# Side-chain replacements in a minibinder against a Fusarium heterokaryon incompatibility domain

This site on a Fusarium heterokaryon incompatibility domain-containing protein poses a mixed chemical problem: a β-strand offers backbone hydrogen bonds, while the surrounding helices and loops intersperse hydrophobic side chains with polar ones. A binder must cover the former without burying the latter unpaired. All structures and binding effects described here are computed, not measured in a laboratory.

Target sequence: MPSLNRYFYEPLSAQDAVRLIVLYPATDQEVPLTCSIIQHRLSTQALGYYAVSYAWGKHQFSATLEIKCDGTSSNSLRITPNVDVLLRCLRASDETRCWWIDAICLDQENDAEKAEQIPAMGRIFAQAQQVHIWLGPRTR

Starting 92-residue minibinder: MERFLSVRIRPLDDGDLEVTIYDDDDDDDDDERIIELRRDDDGPEVYVEDDDDDEIIERLEEHVKYHERFLDADDPFVKILKALVKELKKRQ

Structure prediction before any mutation:
């Protein structure tokens, strides 16, 4: 199969901008993950979204998330198996929702941006309709 | 498919927090547990299995440590996580 081009993050448009994932639904859990990434200004407070608090696990980026972009193309973002499982659990069968997930919404290769965004996480969680604390698989 | 643990936090209008603890098995709502964290009392009715609480507490404490690497100790989300851990330990 031909691989998709690598996704590159657009710079954040404003100091109070955050990225949200528009996660597309699928009825079959095996369907490849697809989403769009949009930017939202926290100051507007008009857009409803849900937030996930996720502690990072292994850094094996062996799974893929397809990002729909402008025009006719889609690009790919490499994600960990844990993030892949998380997204499939969050993905609805018949509706689209906006999510904030630090593993995806922060540009992991941009330390300057992360340094600016991490202090805003309290505000990001406070504005969310719900915060999901993802604890991972059961062990017992 | 493996089961996963999650905790949902939803702010209430009066400043309290609604906390729901559940497995992410789509077909089993009976595993859902609801805790309300209130400023001045011990909170609501909750059904919690003791062995599930221990694992949840351990995972939440690891979660607190993760966020403390990046957030101030006074950050509101860190405080909420710590209050939740304290409440869960109190109920054991």
């Amino acid at each position: 199969m031909p691989s998709l081009n690598r996704y590159f993050y657009e710079p954040l448009s404003a100091q109070d901008a955050v990225r949200l994932i528009v996660l597309y639904p699928a009825t079959d859990q095996e369907v490849p993950l697809t989403c769009s990434i949009i930017q939202h200004r926290l100051s507007t407070q008009a857009l409803g979204y849900y937030a996930v608090s996720y502690a990072w696990g292994k850094h094996q980026f062996s799974a893929t998330l397809e990002i729909k972009c402008d025009g006719t193309s889609s690009n790919s973002l490499r994600i960990t198996p844990n993030v892949d499982v998380l997204l499939r659990c969050l993905r609805a069968s018949d509706e689209t929702r906006c999510w904030w997930i630090d593993a995806i919404c922060l540009d992991q290769e941009n330390d300057a941006e992360k340094a600016e965004q991490i202090p805003a996480m309290g505000r990001i969680f406070a504005q969310a309709q719900q915060v999901h604390i993802w604890l991972g698989p059961r062990t017992r | 498919m493996e089961r996963f643990l999650s905790v949902r936090i939803r702010p209430l209008d009066d400043g309290d927090l609604e906390v729901t603890i559940y497995d992410d098995d789509d077909d089993d709502d009976d595993d859902e547990r609801i805790i309300e964290l209130r400023r001045d009392d011990d909170g609501p009715e909750v059904y919690v299995e003791d062995d599930d609480d221990d694992e949840i507490i351990e995972r939440l404490e690891e979660h607190v440590k993760y966020h403390e690497r990046f957030l101030d100790a006074d950050d509101p989300f860190v405080k909420i996580l710590k209050a939740l851990v304290k409440e869960l330990k109190k109920r054991q």

Initially, the binder's first strand pairs with target residues Val131 to Arg138, and its first helix lies across target Ser53, Ile133 and Leu135. Each mutant is compared with the parent sequence, meaning the best design so far. Replacements are always in the binder.

## Arg8Asn and Arg59Trp

Arg8Asn with Arg59Trp seems to diminish predicted affinity greatly. In the parent, Arg8 rests against target Gln130, and Arg59 hydrogen-bonds to the backbone of target Leu135 and Pro137. Tryptophan lacks arginine's flexible reach, but the mutant has no reliable model in which to separate the two effects.

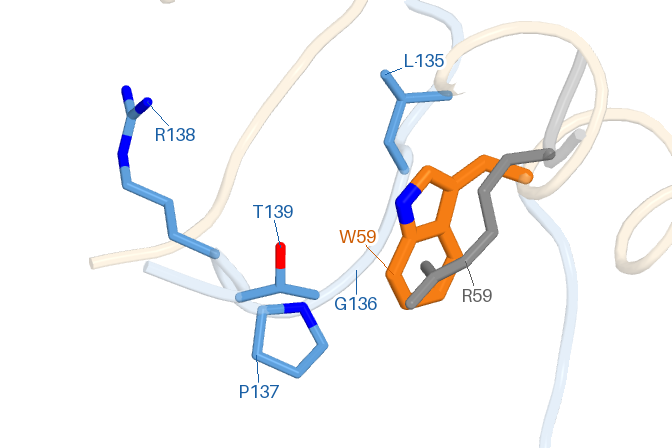
Arg59Trp beside target Leu135, Pro137 and Arg138, with the old side chain gray, the new one orange and target residues blue. Each close-up shows one of several predicted models, with close polar atoms joined by dashes; some don't hold up in repeat predictions, and the text doesn't count them.

## Glu55Phe and Leu60Phe

If Glu55Phe with Leu60Phe is tested, it should come out behind the parent sequence. Glu55 hydrogen-bonds to target Thr139, and Leu60 sits against target Ile133 and Leu135. Two aromatic rings may crowd this helix face, although the mutant's binding mode is unresolved.

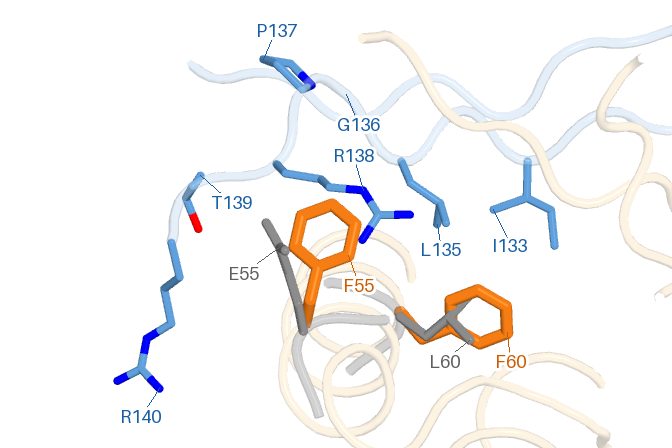
Glu55Phe and Leu60Phe near target Ile133, Leu135 and Thr139.

## Tyr66Lys and Asp75Lys

Incorporating Tyr66Lys and Asp75Lys is expected to leave affinity about the same. Lys66 gives up tyrosine's hydrogen bond to target Trp56 but bonds to the target Tyr54 backbone and forms a salt bridge with target Asp102, plausibly an even exchange. Position 75 loses only a marginal contact. The parent is retained.

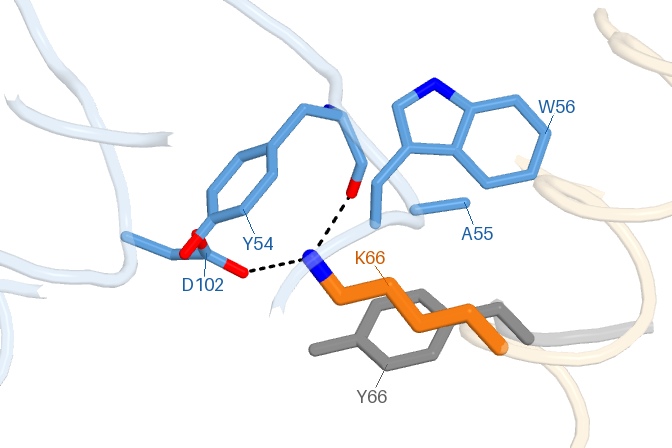
Tyr66Lys with target Tyr54, Ala55, Trp56 and Asp102.

## Tyr66Asn and Phe70Leu

Modelling places Tyr66Asn with Phe70Leu roughly level with the parent, which is kept. The short Asn66 only grazes target Ala55 and Trp56, while Leu70 preserves contact with target Ile118 and adds Trp56. The Tyr66 ring thus appears dispensable in this background.

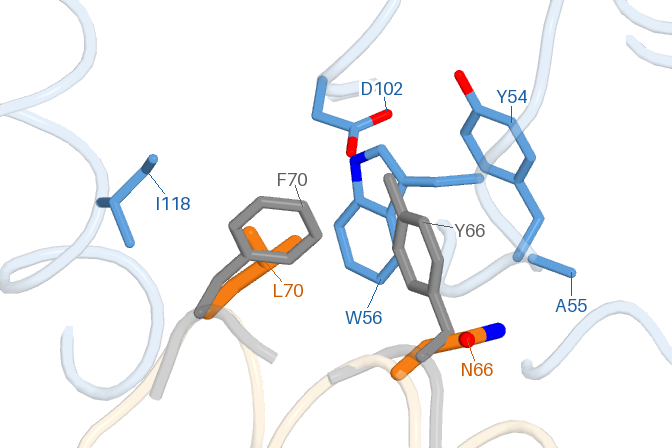
Tyr66Asn and Phe70Leu near target Ala55, Trp56 and Ile118.

## Phe4Gly and Glu55Arg

Phe4Gly with Glu55Arg seems to weaken computed binding. Phe4 covers target Val85, Cys89, Trp134 and Pro137, which glycine cannot do, and Arg55 would put positive charge near target Arg138. Either could be responsible, as no dependable complex emerges.

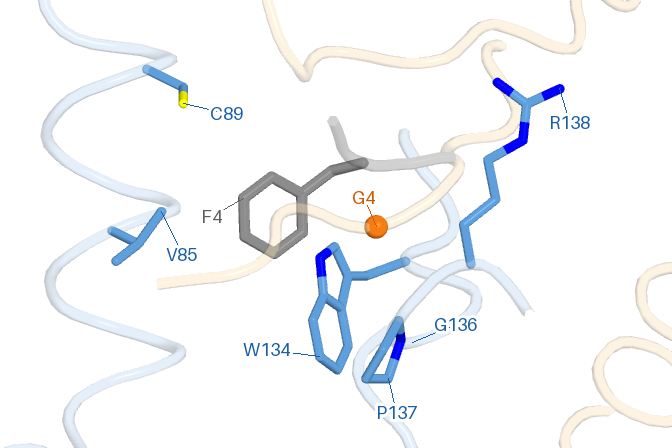
Phe4Gly beside target Val85, Cys89, Trp134 and Pro137.

## Ile9Asn and Glu55Asp

If Ile9Asn with Glu55Asp is tested, it should come out about even with the parent. Position 9 trades contacts with target Val131 and Ile133 for hydrogen bonds to the backbone of target Phe125, Ala128 and Gln129. The shorter Asp55 scarcely reaches target Thr139, suggesting that Glu55's hydrogen bonds can be spared. Neither replacement is adopted.

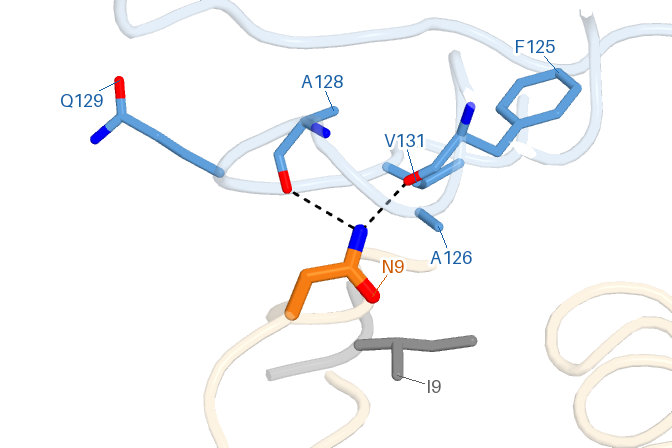
Ile9Asn near target Phe125, Ala128, Gln129 and Val131, with the old binder overlaid on the new pose.

## Met1Asn and Ser6Val

Incorporating Met1Asn and Ser6Val is predicted to boost affinity. Neither residue at position 1 makes a lasting contact, whereas Val6 settles against target Trp134, which serine only brushed. Valine's β-branched, nonpolar side chain may suit a paired strand, though its effect is not isolated. Both replacements enter the parent sequence.

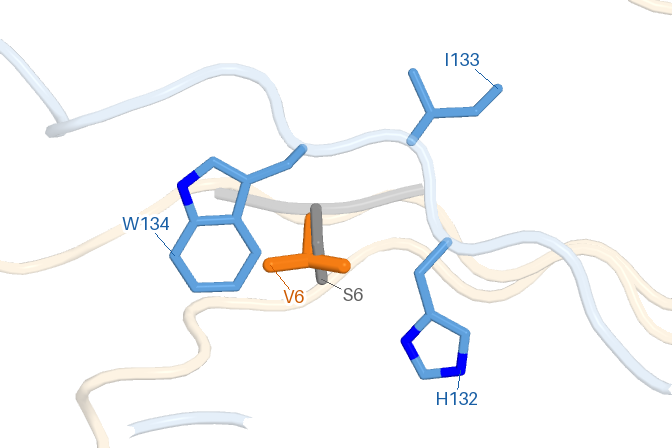
Ser6Val beside target His132, Ile133 and Trp134.

## Glu2Gln and His67Tyr

Modelling places Glu2Gln with His67Tyr above the parent, and both are carried forward. Glu2 hardly met target Pro137, but neutral Gln2 lies against target Val85, Cys89, Trp134 and Pro137 and hydrogen-bonds to Trp134. Tyr67 keeps the hydrogen bond to target Ser53 and contacts target Met121 instead of Phe125.

The strand also slips by two residues, so that binder Asn1 pairs with target Arg138 and binder Arg3 with target Leu135. Removing the charge at position 2 may ease its entry into a largely nonpolar patch.

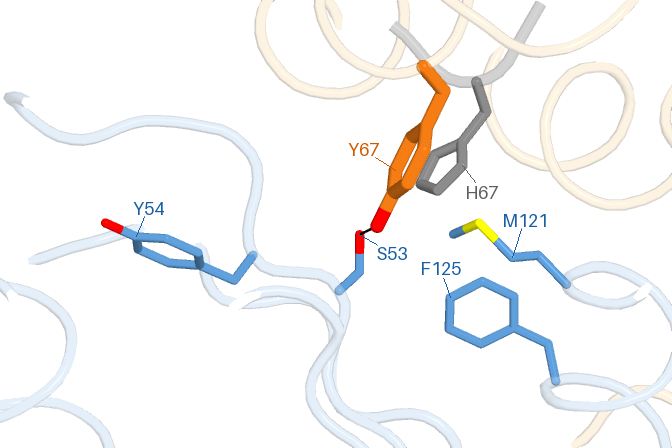
His67Tyr with target Ser53, Met121 and Phe125.

## Arg59Lys and His63Arg

Arg59Lys with His63Arg seems to diminish predicted affinity sharply. Lys59 loses the hydrogen bond to the target Leu135 backbone. Arg63 still bonds to the target Trp134 backbone but loses histidine's contacts with target Ser53 and Ile133. A compact ring may fit here better than a long cation.

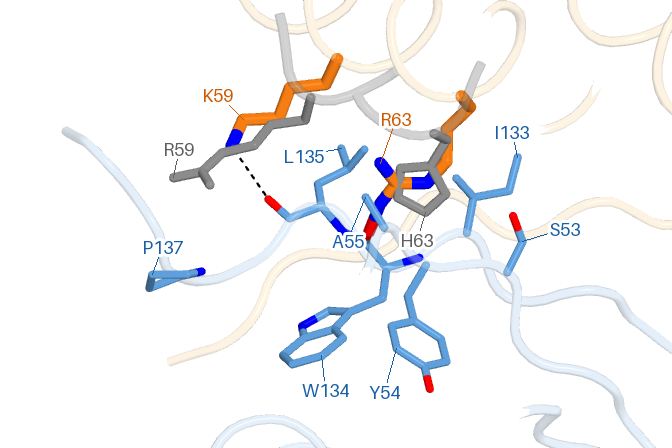
His63Arg and Arg59Lys near target Ser53, Ile133, Trp134 and Leu135.

## Tyr22Arg and Leu71Asn

If Tyr22Arg with Leu71Asn is tested, it should fall behind the parent. Position 22 only skims target Gln130 in either form. Leu71 rests on target Ile118, whereas polar Asn71 barely reaches it, so lost hydrophobic contact is the likelier cause.

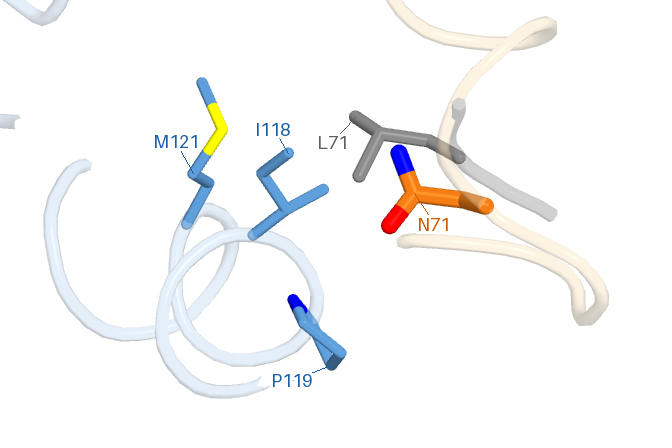
Leu71Asn beside target Ile118, Pro119 and Met121.

## Leu5Trp and Arg8His

Incorporating Leu5Trp and Arg8His is expected to reduce affinity. His8 gains a hydrogen bond to target His132, but position 5 moves from target Ile133 to Leu135 as the strand returns to its original register. Binder Gln2 consequently leaves target Val85 and Cys89. Tryptophan may be too bulky for the parent's register.

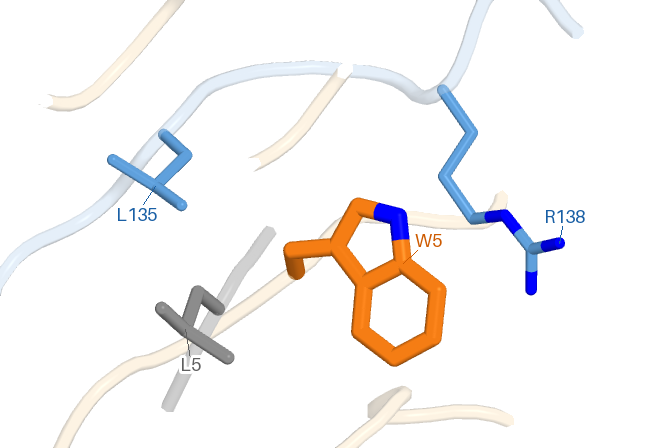
Leu5Trp near target Leu135 and Arg138, with the old binder overlaid on the new pose.

## Gln2Leu and His63Tyr

Modelling places Gln2Leu with His63Tyr far below the parent. Leucine cannot reproduce Gln2's hydrogen bond to target Trp134, and tyrosine may be too large for the space His63 occupies between target Ser53 and Ile133. Without a credible model of the complex, both explanations remain tentative.

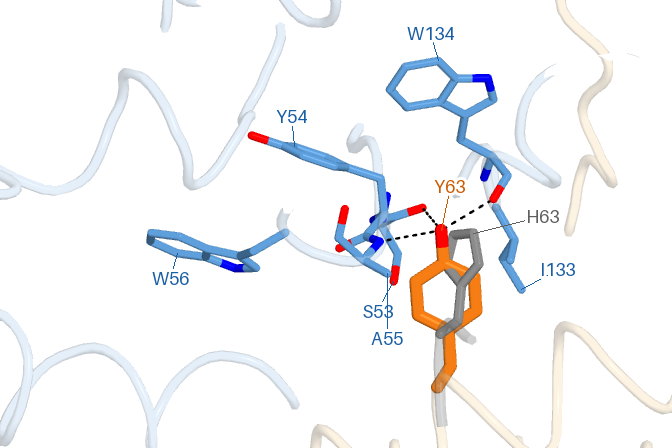
His63Tyr among target Ser53, Tyr54, Ile133 and Trp134.

## Leu5Ile and Leu71Trp

Leu5Ile with Leu71Trp seems to enhance predicted affinity. Ile5 maintains the pairing with target Ile133 and adds contact with target Leu135. Where Leu71 met only target Ile118, Trp71 also reaches target Trp100, Leu106 and Met121 and hydrogen-bonds to target Asp102. Indole offers both a broad nonpolar face and an NH donor, which probably suits this mixed pocket. The pair joins the parent sequence.

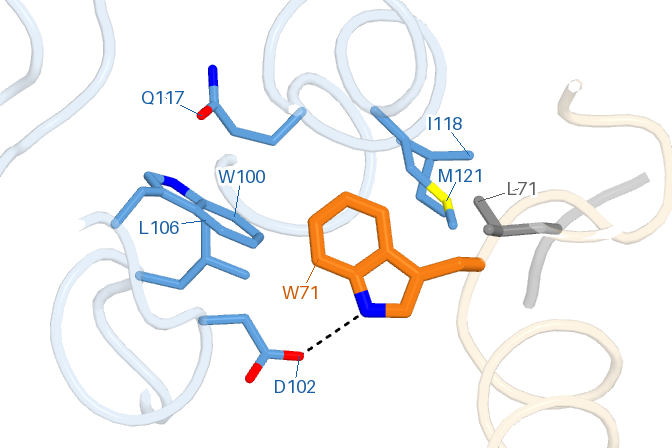
Leu71Trp among target Trp100, Asp102, Leu106, Ile118 and Met121.

## Arg59Lys and His63Arg with Ile5 and Trp71

If Arg59Lys with His63Arg is tested in this parent, it should come out far behind. Here Lys59 retains the bond to target Leu135, and Arg63 bonds to target Ser53 and Trp134. However, position 63 again leaves target Ile133, and binder Tyr66 loses its hydrogen bond to target Asp102. Polar contacts at 59 and 63 apparently do not suffice.

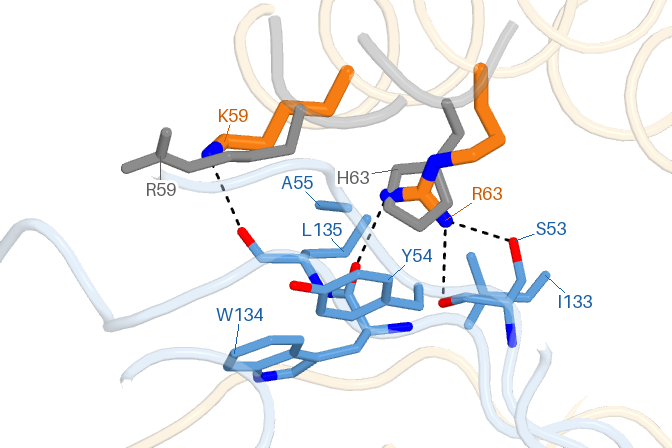
His63Arg and Arg59Lys with target Ser53, Tyr54, Trp134 and Leu135.

## Val7Leu and His63Arg

Incorporating Val7Leu and His63Arg is predicted to reduce affinity severely. Leu7 keeps its backbone bond to target Val131 but no longer packs against that residue. Arg63 stays in contact with target Ile133 yet loses target Ser53, so no single lost contact accounts for all the Arg63 mutants.

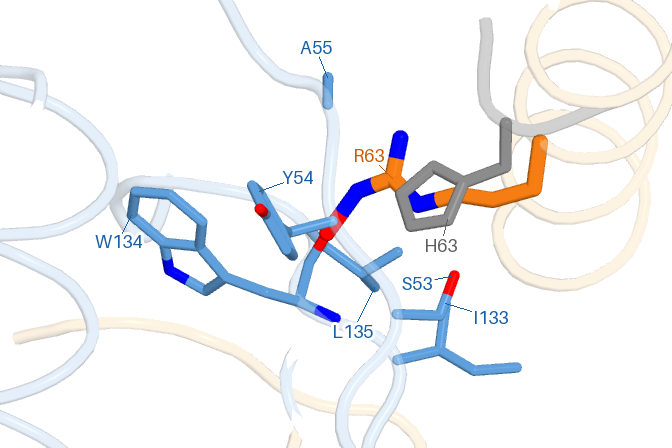
His63Arg near target Ser53, Tyr54, Ile133 and Trp134.

## Ile56Val and His63Arg

Modelling places Ile56Val with His63Arg far below the parent. Binder Val56 touches target Leu135 just as isoleucine does. Arg63 bonds to target Ser53 and Trp134 but leaves Ile133, and binder Tyr66 and Tyr67 lose contacts with target Asp102 and Met121, respectively. Similar losses with different partners implicate His63Arg, perhaps because arginine fits poorly and disturbs its helix neighbors.

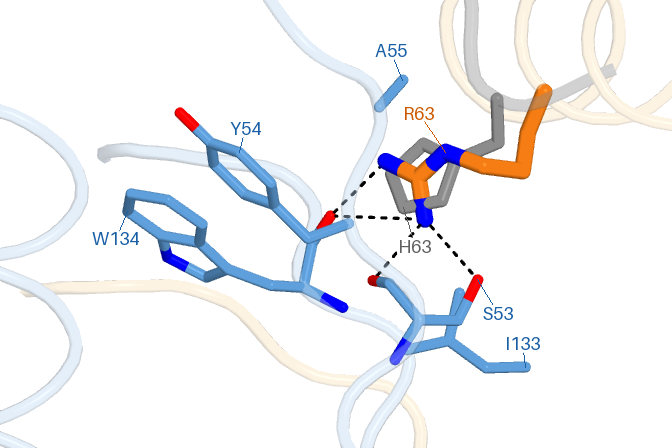
His63Arg beside target Ser53, Tyr54, Ala55 and Ile133.

## Arg33Lys and Lys90Glu

Arg33Lys with Lys90Glu seems to leave computed affinity essentially intact. Neither position engages the target consistently before or after, which probably explains why even a charge reversal is tolerated. The parent is unchanged.

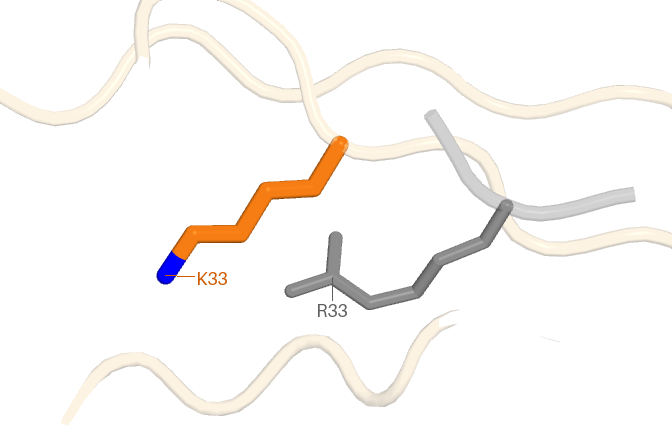
Arg33Lys with the old binder overlaid on the new pose and no target residue near enough to draw.

## Tyr66Glu and Trp71Met

If Tyr66Glu with Trp71Met is tested, it should trail the parent by a wide margin. Met71 retains only target Met121 from tryptophan's pocket, and Glu66 touches target Trp56 without hydrogen bonding. Both bonds to target Asp102 vanish. Given the earlier tolerance at position 66, the emptied pocket is a plausible cause, though an acid near Asp102 may contribute.

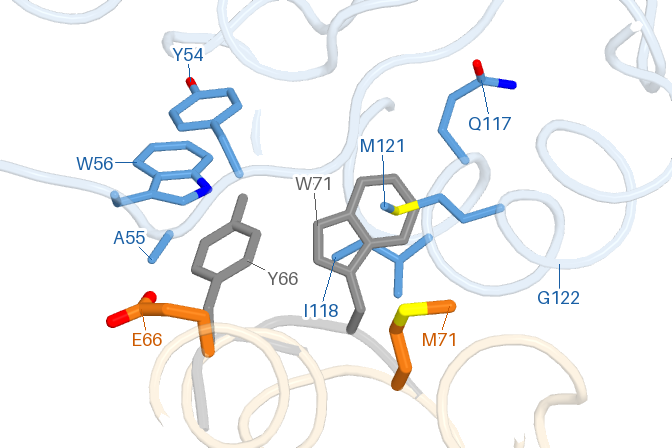
Trp71Met and Tyr66Glu near target Trp56, Ile118 and Met121.

## Arg3Trp and Tyr66Phe

Incorporating Arg3Trp and Tyr66Phe is expected to reduce affinity greatly. Trp3 removes a like-charge approach to target Arg138, but pairs with that residue instead of target Leu135 and Gly136, and binder Gln2 loses its bond to target Trp134. Phe66, lacking the hydroxyl, disengages from target Trp56 and Asp102. The return to the original register may matter most, as position 66 tolerates change in the starting design.

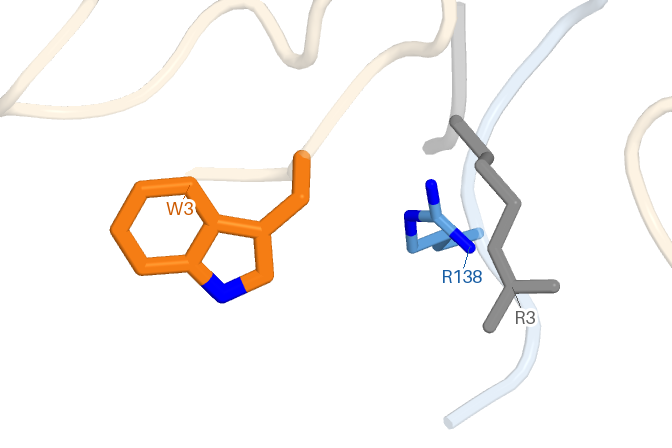
Arg3Trp beside target Arg138, with the old binder overlaid on the new pose.

## Final design and requirements of the site

The best design overall carries Met1Asn, Glu2Gln, Leu5Ile, Ser6Val, His67Tyr and Leu71Trp. It is predicted to bind far better than the starting design, and its interface is modelled with confidence.

Final sequence: NQRFIVVRIRPLDDGDLEVTIYDDDDDDDDDERIIELRRDDDGPEVYVEDDDDDEIIERLEEHVKYYERFWDADDPFVKILKALVKELKKRQ

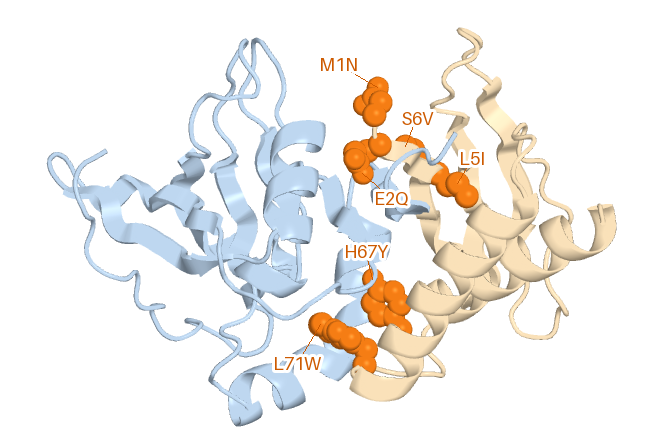
The final complex, with the target pale blue, the binder pale orange and side chains that differ from the start as orange spheres.

Although every replacement is assessed in a pair, the predictions favor a consistent arrangement. The binder's first strand pairs along target Val131 to Arg138, with neutral, polar Gln2 bonding to target Trp134, aromatic Phe4 covering target Leu86, Cys89 and Leu90, and β-branched side chains at positions 5 to 7.

On the binder's first helix, they favor Arg59 at the target Leu135 backbone, compact His63 between target Ser53 and Ile133, and Tyr67 spanning target Ser53 and Met121. Loop position 71 is best served by tryptophan, which fills the pocket around target Ile118 and bonds to target Asp102. Binder Phe77 and Leu81 complete the hydrophobic cover of target Ile133.

The predictions disfavor arginine or tyrosine at binder position 63, asparagine or methionine at 71, and tryptophan at 3 or 5, which accompanies a return to the original strand register. Positions 33 and 90, outside the interface, appear to tolerate change.